Mutating a minibinder against a short-chain dehydrogenase/reductase

The target was an NAD(P)-dependent oxidoreductase of the short-chain dehydrogenase/reductase (SDR) family, or possibly one domain of it. Its binding site consisted of an exposed strand edge flanked by helices, and the binder was an 83-residue miniprotein. All structures and binding effects described here came from computation, and none was measured in an experiment.

Target sequence: MSTSPPASRPTRWLTPWPPAGRDRCPGHNAGVNLPGLPHEVPDDIVDMTLDGNVKGELYGCRAVVPHMLATGGGSIVNISSVNGLVSEPFLTVYSASKGASVMLTKGVALEYVKQGIRCNVIRPGWVDTPVNHAHAELLGGLDHVYDTIDSFQPIRRPGQPRESANVALFLASDEASFMTGSVVAVDGGMTSQ

Starting binder sequence: PRRRYVYVPDPDAVFPVVADRDGTVTVLDDDGNVVGTLVWPDDEPDEVNRTVTLDDGEEVVVRMLRRDDVRLAWAYADPALLA

The predicted pose of the binder on its target:
Amino acid sequence: MSTSPPASRPTRWLTPWPPAGRDRCPGHNAGVNLPGLPHEVPDDIVDMTLDGNVKGELYGCRAVVPHMLATGGGSIVNISSVNGLVSEPFLTVYSASKGASVMLTKGVALEYVKQGIRCNVIRPGWVDTPVNHAHAELLGGLDHVYDTIDSFQPIRRPGQPRESANVALFLASDEASFMTGSVVAVDGGMTSQ
Amino acid sequence: PRRRYVYVPDPDAVFPVVADRDGTVTVLDDDGNVVGTLVWPDDEPDEVNRTVTLDDGEEVVVRMLRRDDVRLAWAYADPALLA
């Protein structure tokens, strides 16, 4: 029943399509973000984005839910993006995938609320991660992104990974016991403007 | 005491991981089978990376983050993802 991880693992993209020098697709430390115009994005990039960001979250929920049901409940915290609410140039497929994360969260929340499983999603903004450092090279370099950050992120700085993790910790805790199906922006005000 | 599993997916993580408030961290495959178990002692730091050998001999790096009785964990095949 169990599969051998190295030889038989279903395809998940751990590295972005863009050339050497970048570890991940743009975005925070989760997901595949390979930019392109909608009519020019190759089919394999579309498949990688949807397989990684949508199917990956769905299959993860599928794997953990039986264990939560057997033990009387749990908490799932999915990771979307500001691009799950608003899109950006060249991010059509990525934004679609992050929008799907929101609806997947609401679906899982509704299906399992009576069994004590809560499922919520955070939408991070621009976060200071190695993945976003690599993406910044496409935008004129990290210094350029940070020089212009107040034009797109009102708090006027990148978020830190721990700031998103702190919200995940809260949503996982009993302090969030009345929250399920919730969509929580953690974006320095980016989507409030 | 009743288990309260927590799951936070990360597409870059190769295994789903659930963490219980008693410090048990369970690594699953995509079909939901247990492929590894780790106990996170209370005297460990609140944020730590640890290499763990799974049941089939594969090594993964587990990133762990804790606050109070809440634990988050992720399992990655490539330690460079955490650098």

In the starting model, the binder's first strand lay along the target's strand edge, with backbone hydrogen bonds from binder Y5 and Y7 to target S75 and from binder Y7 to target V77. On one side, binder Y5, Y7, P16, V18 and L28 covered the target helix bearing V64 and H67. On the other, binder L65, R67, V70 and L72 gathered around target L169. Salt bridges joined binder R4 and R21 to target D174, and binder E47 to target R162.

Each candidate was made by mutating the current lead, meaning the best binder up to that point.

The first candidate, L72I, scored above the starting design. In the binder's seventh strand, leucine and isoleucine both rested against target A168 and L169. Isoleucine is just as large but branches closer to the backbone, which suits strands and may have improved the fit as the binder resettled. This candidate became the current lead.

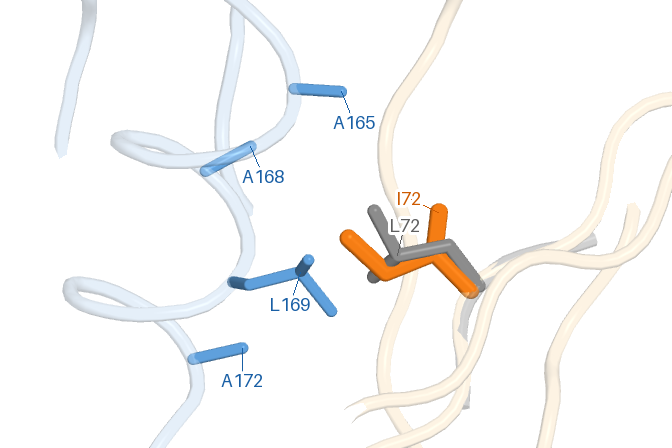
L72I is shown with the old side chain in gray, the new one in orange, and target A165, A168, L169 and A172 in blue. These views use one predicted model apiece and draw its polar contacts as dashes; the discussion ignores those that don't recur across predictions.

Y5V, in the first strand, left predicted affinity about the same. Valine kept the backbone bond to target S75 and the contacts with M68 and T71, but did not reach H67. As the binder moved, its P11 met target A30 while its L65 left target A165, so gains may have offset losses. The current lead kept tyrosine.

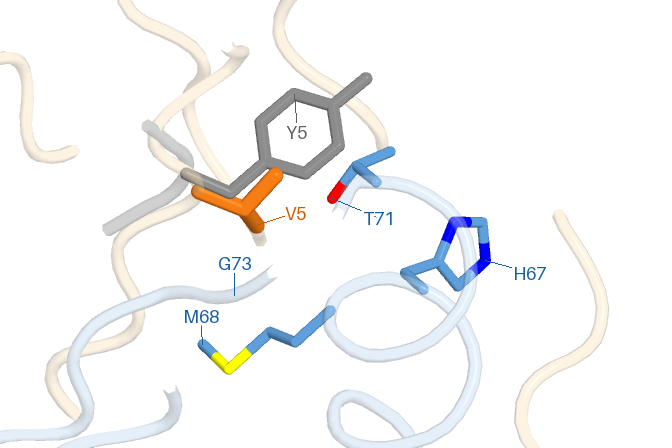
Y5V is shown beside target H67, M68, T71 and G73.

D30P with R67F was computed to be unfavorable. The loop aspartate had only skimmed target Y59, R62 and A63, whereas proline lay against target P10 in a repositioned complex. In the sixth strand, phenylalanine contacted target L169 as arginine had. Either a stiffer loop or the aromatic ring could have been responsible, and both mutations were dropped.

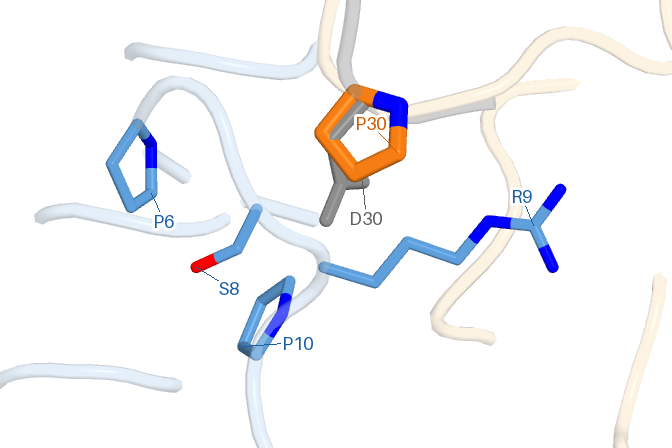
D30P appears with target P6, S8, R9 and P10.

Predicted affinity decreased with P1R and W74V. Neither the binder's first residue nor position 74, in its seventh strand, touched the target consistently before or after. Binder V70 did lose its contact with target L169, which suggested an indirect effect that could not be assigned to either mutation. The pair was not kept.

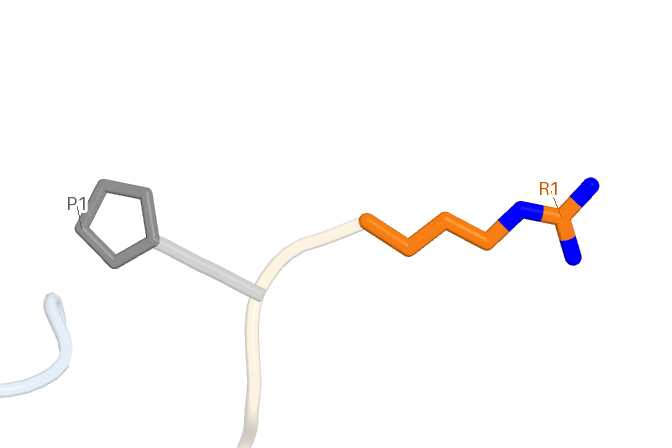
P1R is shown with the old binder laid onto the new pose and no target residue near enough to draw.

The candidate combining Y7R and D56L scored far below the current lead and was discarded. It could not be placed reliably on the target, so its new contacts were unknown. Binder Y7 had paired with the target strand while its ring lay against target G60, V64 and I76; binder D56 sat in a loop with no lasting contact. A charge in that nonpolar patch was the likelier problem, although neither mutation was tried alone.

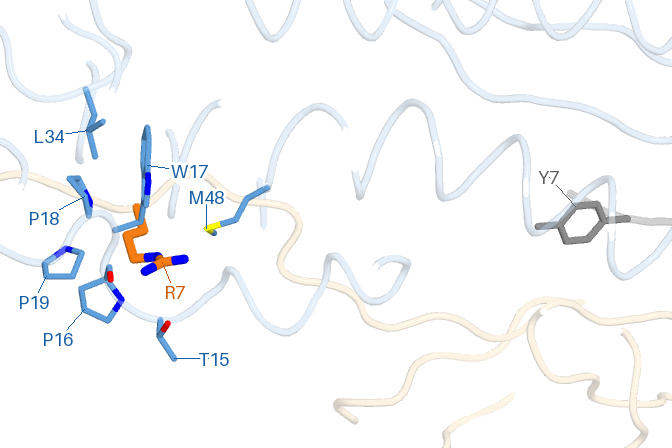
Y7R is shown with the variant laid onto the earlier design's pose, alongside target T15, P16, W17, P18, P19, L34 and M48.

R67I together with L81M was predicted to diminish binding. Isoleucine still met target L169, but methionine lost the faint contact that the loop leucine had made with target P130 and V131. The binder also moved, and its L65 came away from target R162, A165 and L169. That lost packing may have been the cost, and the current lead stayed as it was.

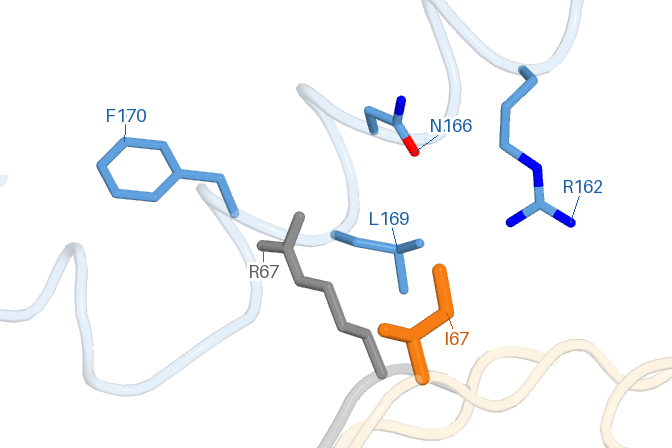
R67I is drawn among target R162, N166, L169 and F170.

I72W was strongly disfavored by the calculation. Isoleucine had fitted against target A168 and L169, whereas the tryptophan variant had no dependable bound arrangement. Since leucine and isoleucine were both accommodated here, the large double ring probably needed more room than the helix surface allowed. Isoleucine stayed.

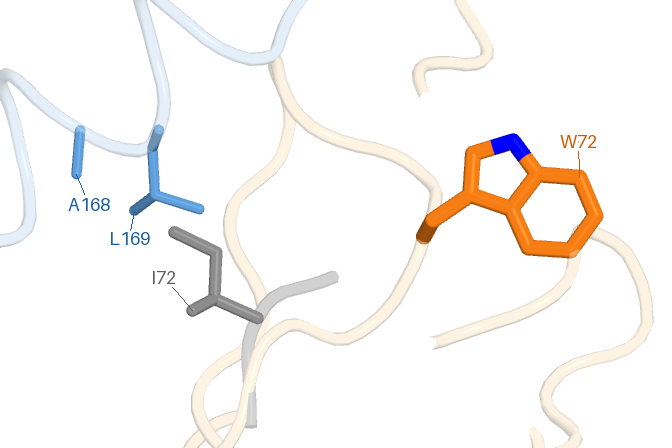
I72W is shown near target A168 and L169, with the variant laid onto the earlier design's pose.

R4Y scored below the current lead and was set aside. Arginine, in the loop before the first strand, had formed a salt bridge with target D174. Tyrosine found no stable partner in the altered complex, and binder R3 lost its contact with target T71. Giving up a charge pair with nothing in return plausibly explained the decline.

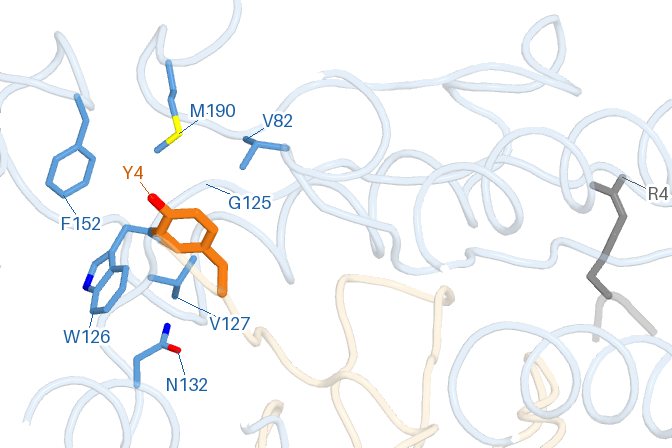
R4Y is shown with the old binder laid onto the new pose, among target V82, G125, W126, V127, N132, F152 and M190.

With P11L, predicted affinity decreased sharply. This loop proline had only grazed target P10, T11, N53 and K98, and the variant yielded no trustworthy placement. Such light contacts did not explain so large an effect. Proline restricts the backbone, so it may have held the loop after the first strand in a useful shape. It was retained.

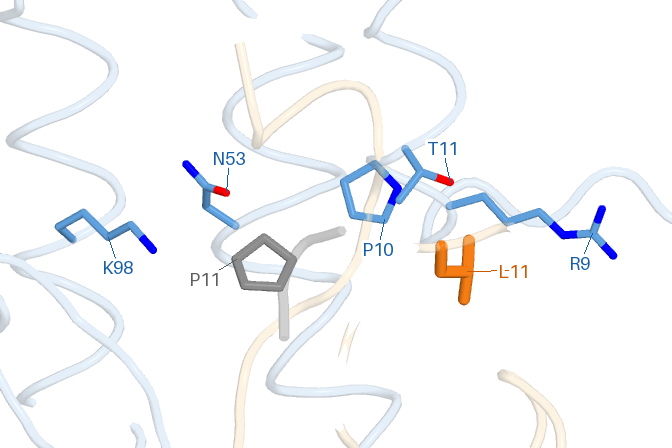
P11L is shown with the variant laid onto the earlier design's pose, near target R9, P10, T11, N53 and K98.

V70F and I72K together were computed to be highly unfavorable. In the seventh strand, valine had contacted target L169 and S173, and isoleucine target A168 and L169; no convincing complex emerged after the change. Added bulk, a charge against a nonpolar surface, or both could have disrupted this patch. Neither mutation was carried forward.

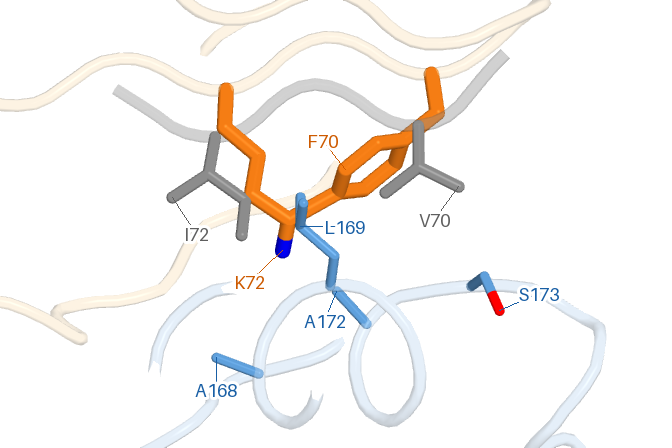
V70F and I72K appear with target A168, L169, A172 and S173.

F15H with L28V was predicted to boost binding. The loop phenylalanine had brushed target R9, and histidine made no persistent contact. In the third strand, valine kept target H67 but gave up A63 and V64. The binder also shifted, bringing its D69 near the like-charged target D174 and taking its L65 away from target R162 and A165. These contacts did not explain the gain, but the candidate became the current lead.

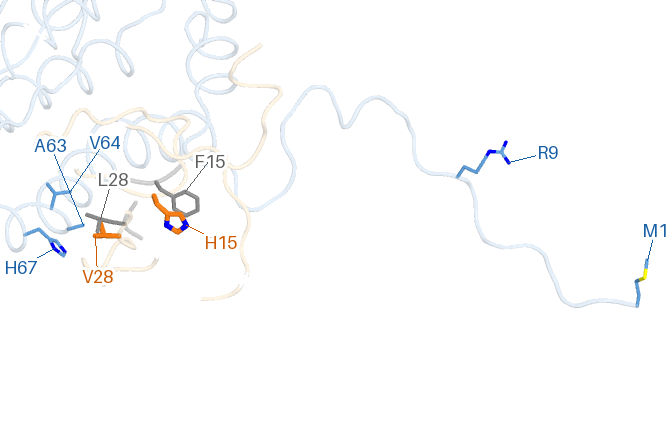
L28V and F15H are drawn with target M1, R9, A63, V64 and H67.

R4P combined with D10N scored far below this new lead. Binder R4 had only lightly touched target G73 and G74 in that model, and proline made similarly faint contacts over a wider area. Asparagine reached target I79, where the loop aspartate had lacked a partner. Meanwhile, binder Y5 lost target H67 and T71, and binder V6 lost target A172. The mutations flanked the first strand and may have unseated it, and both were rejected.

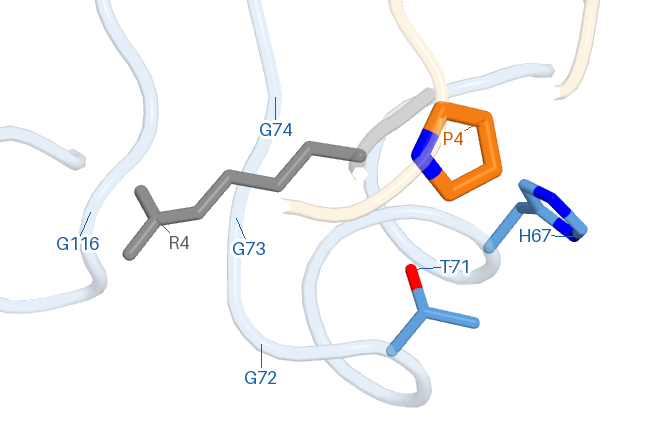
R4P is shown beside target H67, T71, G72, G73, G74 and G116.

The reversal V28L scored about level with the current lead. Leucine regained target A63 and V64 while keeping H67, so broader contact did not translate into a better prediction. This suggested that F15H had supplied the earlier gain, by a route the contacts did not reveal. The current lead was unchanged.

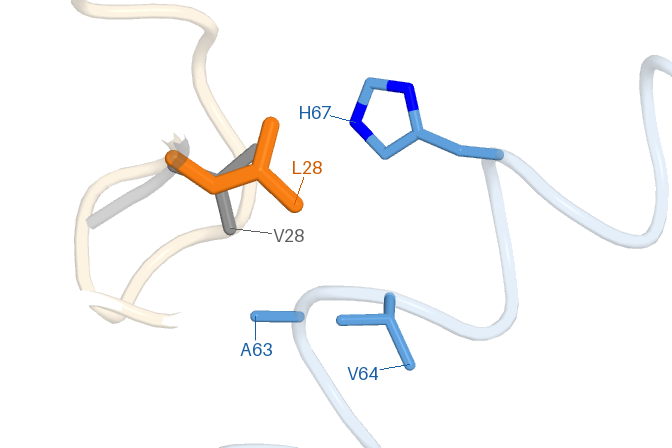
V28L appears against target A63, V64 and H67.

Predicted affinity increased when Y5L and V28L were made together. Binder L5 kept the tyrosine's contacts with target H67, M68 and T71 and its backbone bond to S75, while binder L28 touched target V64 and H67. Because V28L alone had been neutral, the comparison pointed to Y5L, at least alongside L28. The smaller side chain perhaps let the binder settle better against the helix. Both mutations entered the current lead.

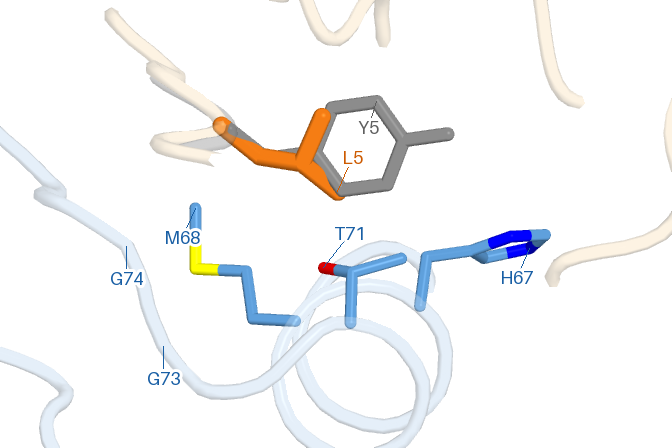
Y5L is drawn with target H67, M68, T71, G73 and G74.

L5V with A83L was disfavored by the calculation. Valine kept target M68 and the backbone bond to S75 but lost H67 and T71. Target H67 also lost its contact with binder L28 and its hydrogen bond from binder G32, though it gained binder V18. At the binder's tail, leucine lost alanine's slight contact with target P130. Looser packing around target H67 was a possible cause, but Y5V had been neutral earlier, so valine could not be blamed outright. The pair was dropped.

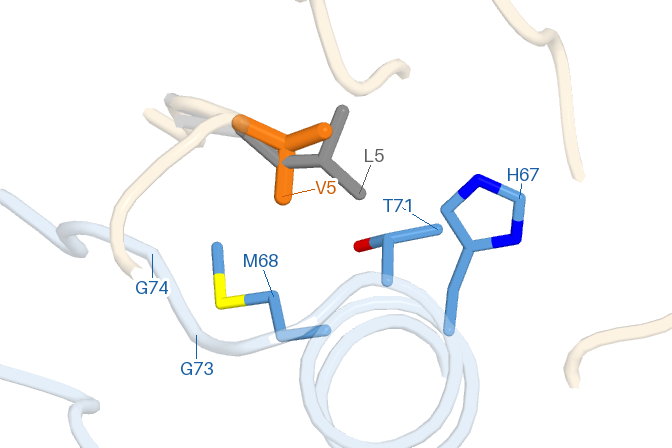
L5V is shown near target H67, M68, T71, G73 and G74.

R4Y, now made in the updated lead, had little effect on predicted binding. The arginine's salt bridge was lost again, but this time tyrosine lay against target G74 and S75 and hydrogen-bonded to target R118 and the backbone of A172. Binder R2 also took over the bridge to target D174. Such compensation could explain why the same mutation fared differently in two backgrounds. The current lead kept arginine.

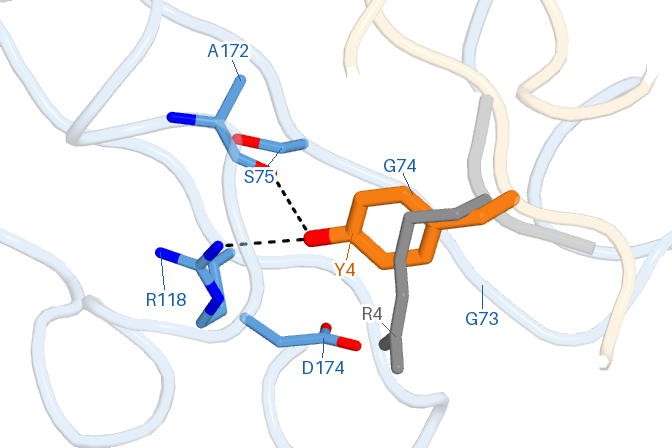
R4Y appears among target G73, G74, S75, R118, A172 and D174.

R63Y was computed to be roughly neutral. This sixth-strand arginine had no regular contact with the target, and tyrosine only just reached target R162. The position seemed too peripheral for the exchange to matter, and it was not adopted.

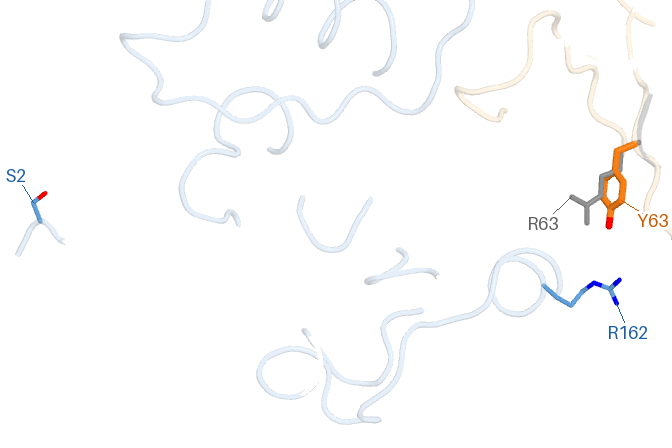
R63Y is drawn with target S2 and R162.

L5Q scored about the same as the current lead, which stayed in place. Glutamine lost target H67 but kept M68, T71 and the backbone bond to S75, and it added a hydrogen bond to the backbone of target M68. A polar tip was apparently acceptable here when it found a partner.

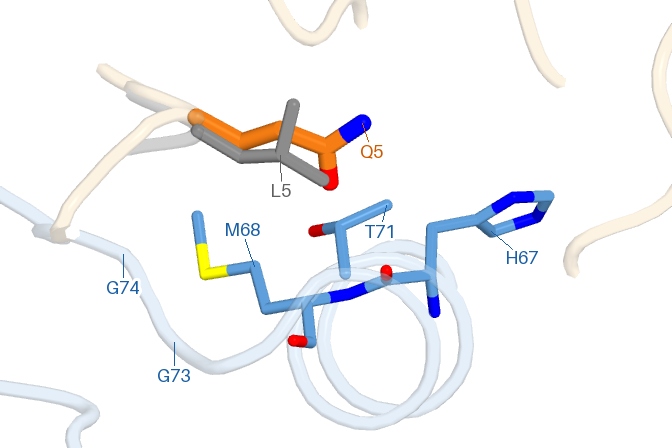
L5Q is shown beside target H67, M68, T71, G73 and G74.

The best design overall carried Y5L, F15H and L72I, with position 28 back at its original leucine. It scored far above the starting design, and its interface was predicted with confidence.

Final binder sequence: PRRRLVYVPDPDAVHPVVADRDGTVTVLDDDGNVVGTLVWPDDEPDEVNRTVTLDDGEEVVVRMLRRDDVRIAWAYADPALLA

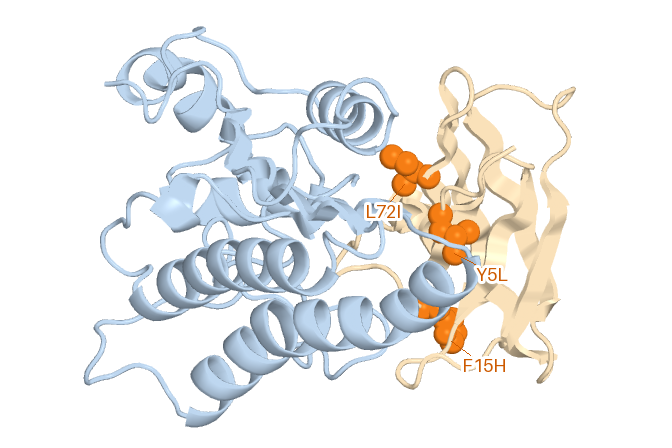
The whole final complex is shown with the target in pale blue, the binder in pale orange, and the side chains that differ from the start as orange spheres.

Taken together, the predictions favored a binder that paired its first strand with target S75 and V77 and covered the neighboring helices with mostly nonpolar side chains. Binder Y7 lay at the center, supported by V6, V8, V18 and L28. Leucine was favored at binder position 5, with glutamine about as good, and position 28 accepted leucine or valine. Around target L169, the favored arrangement had compact aliphatic residues, binder L65, V70 and I72, beside R67. Binder R4, R21 and E47 supplied charges complementary to target D174 and R162, and histidine appeared preferable at binder position 15 despite making no lasting contact.

The predictions argued against tryptophan at binder position 72, leucine in place of binder P11, and losing the salt bridge from binder R4 without compensation. Less certainly, because the mutations came in pairs, they also argued against positive charge at binder positions 7 and 72, an aromatic ring at 70, proline at 4, and nonpolar replacements at 67. In these models, the target was best served by an undisturbed strand pairing with moderately sized side chains on either side.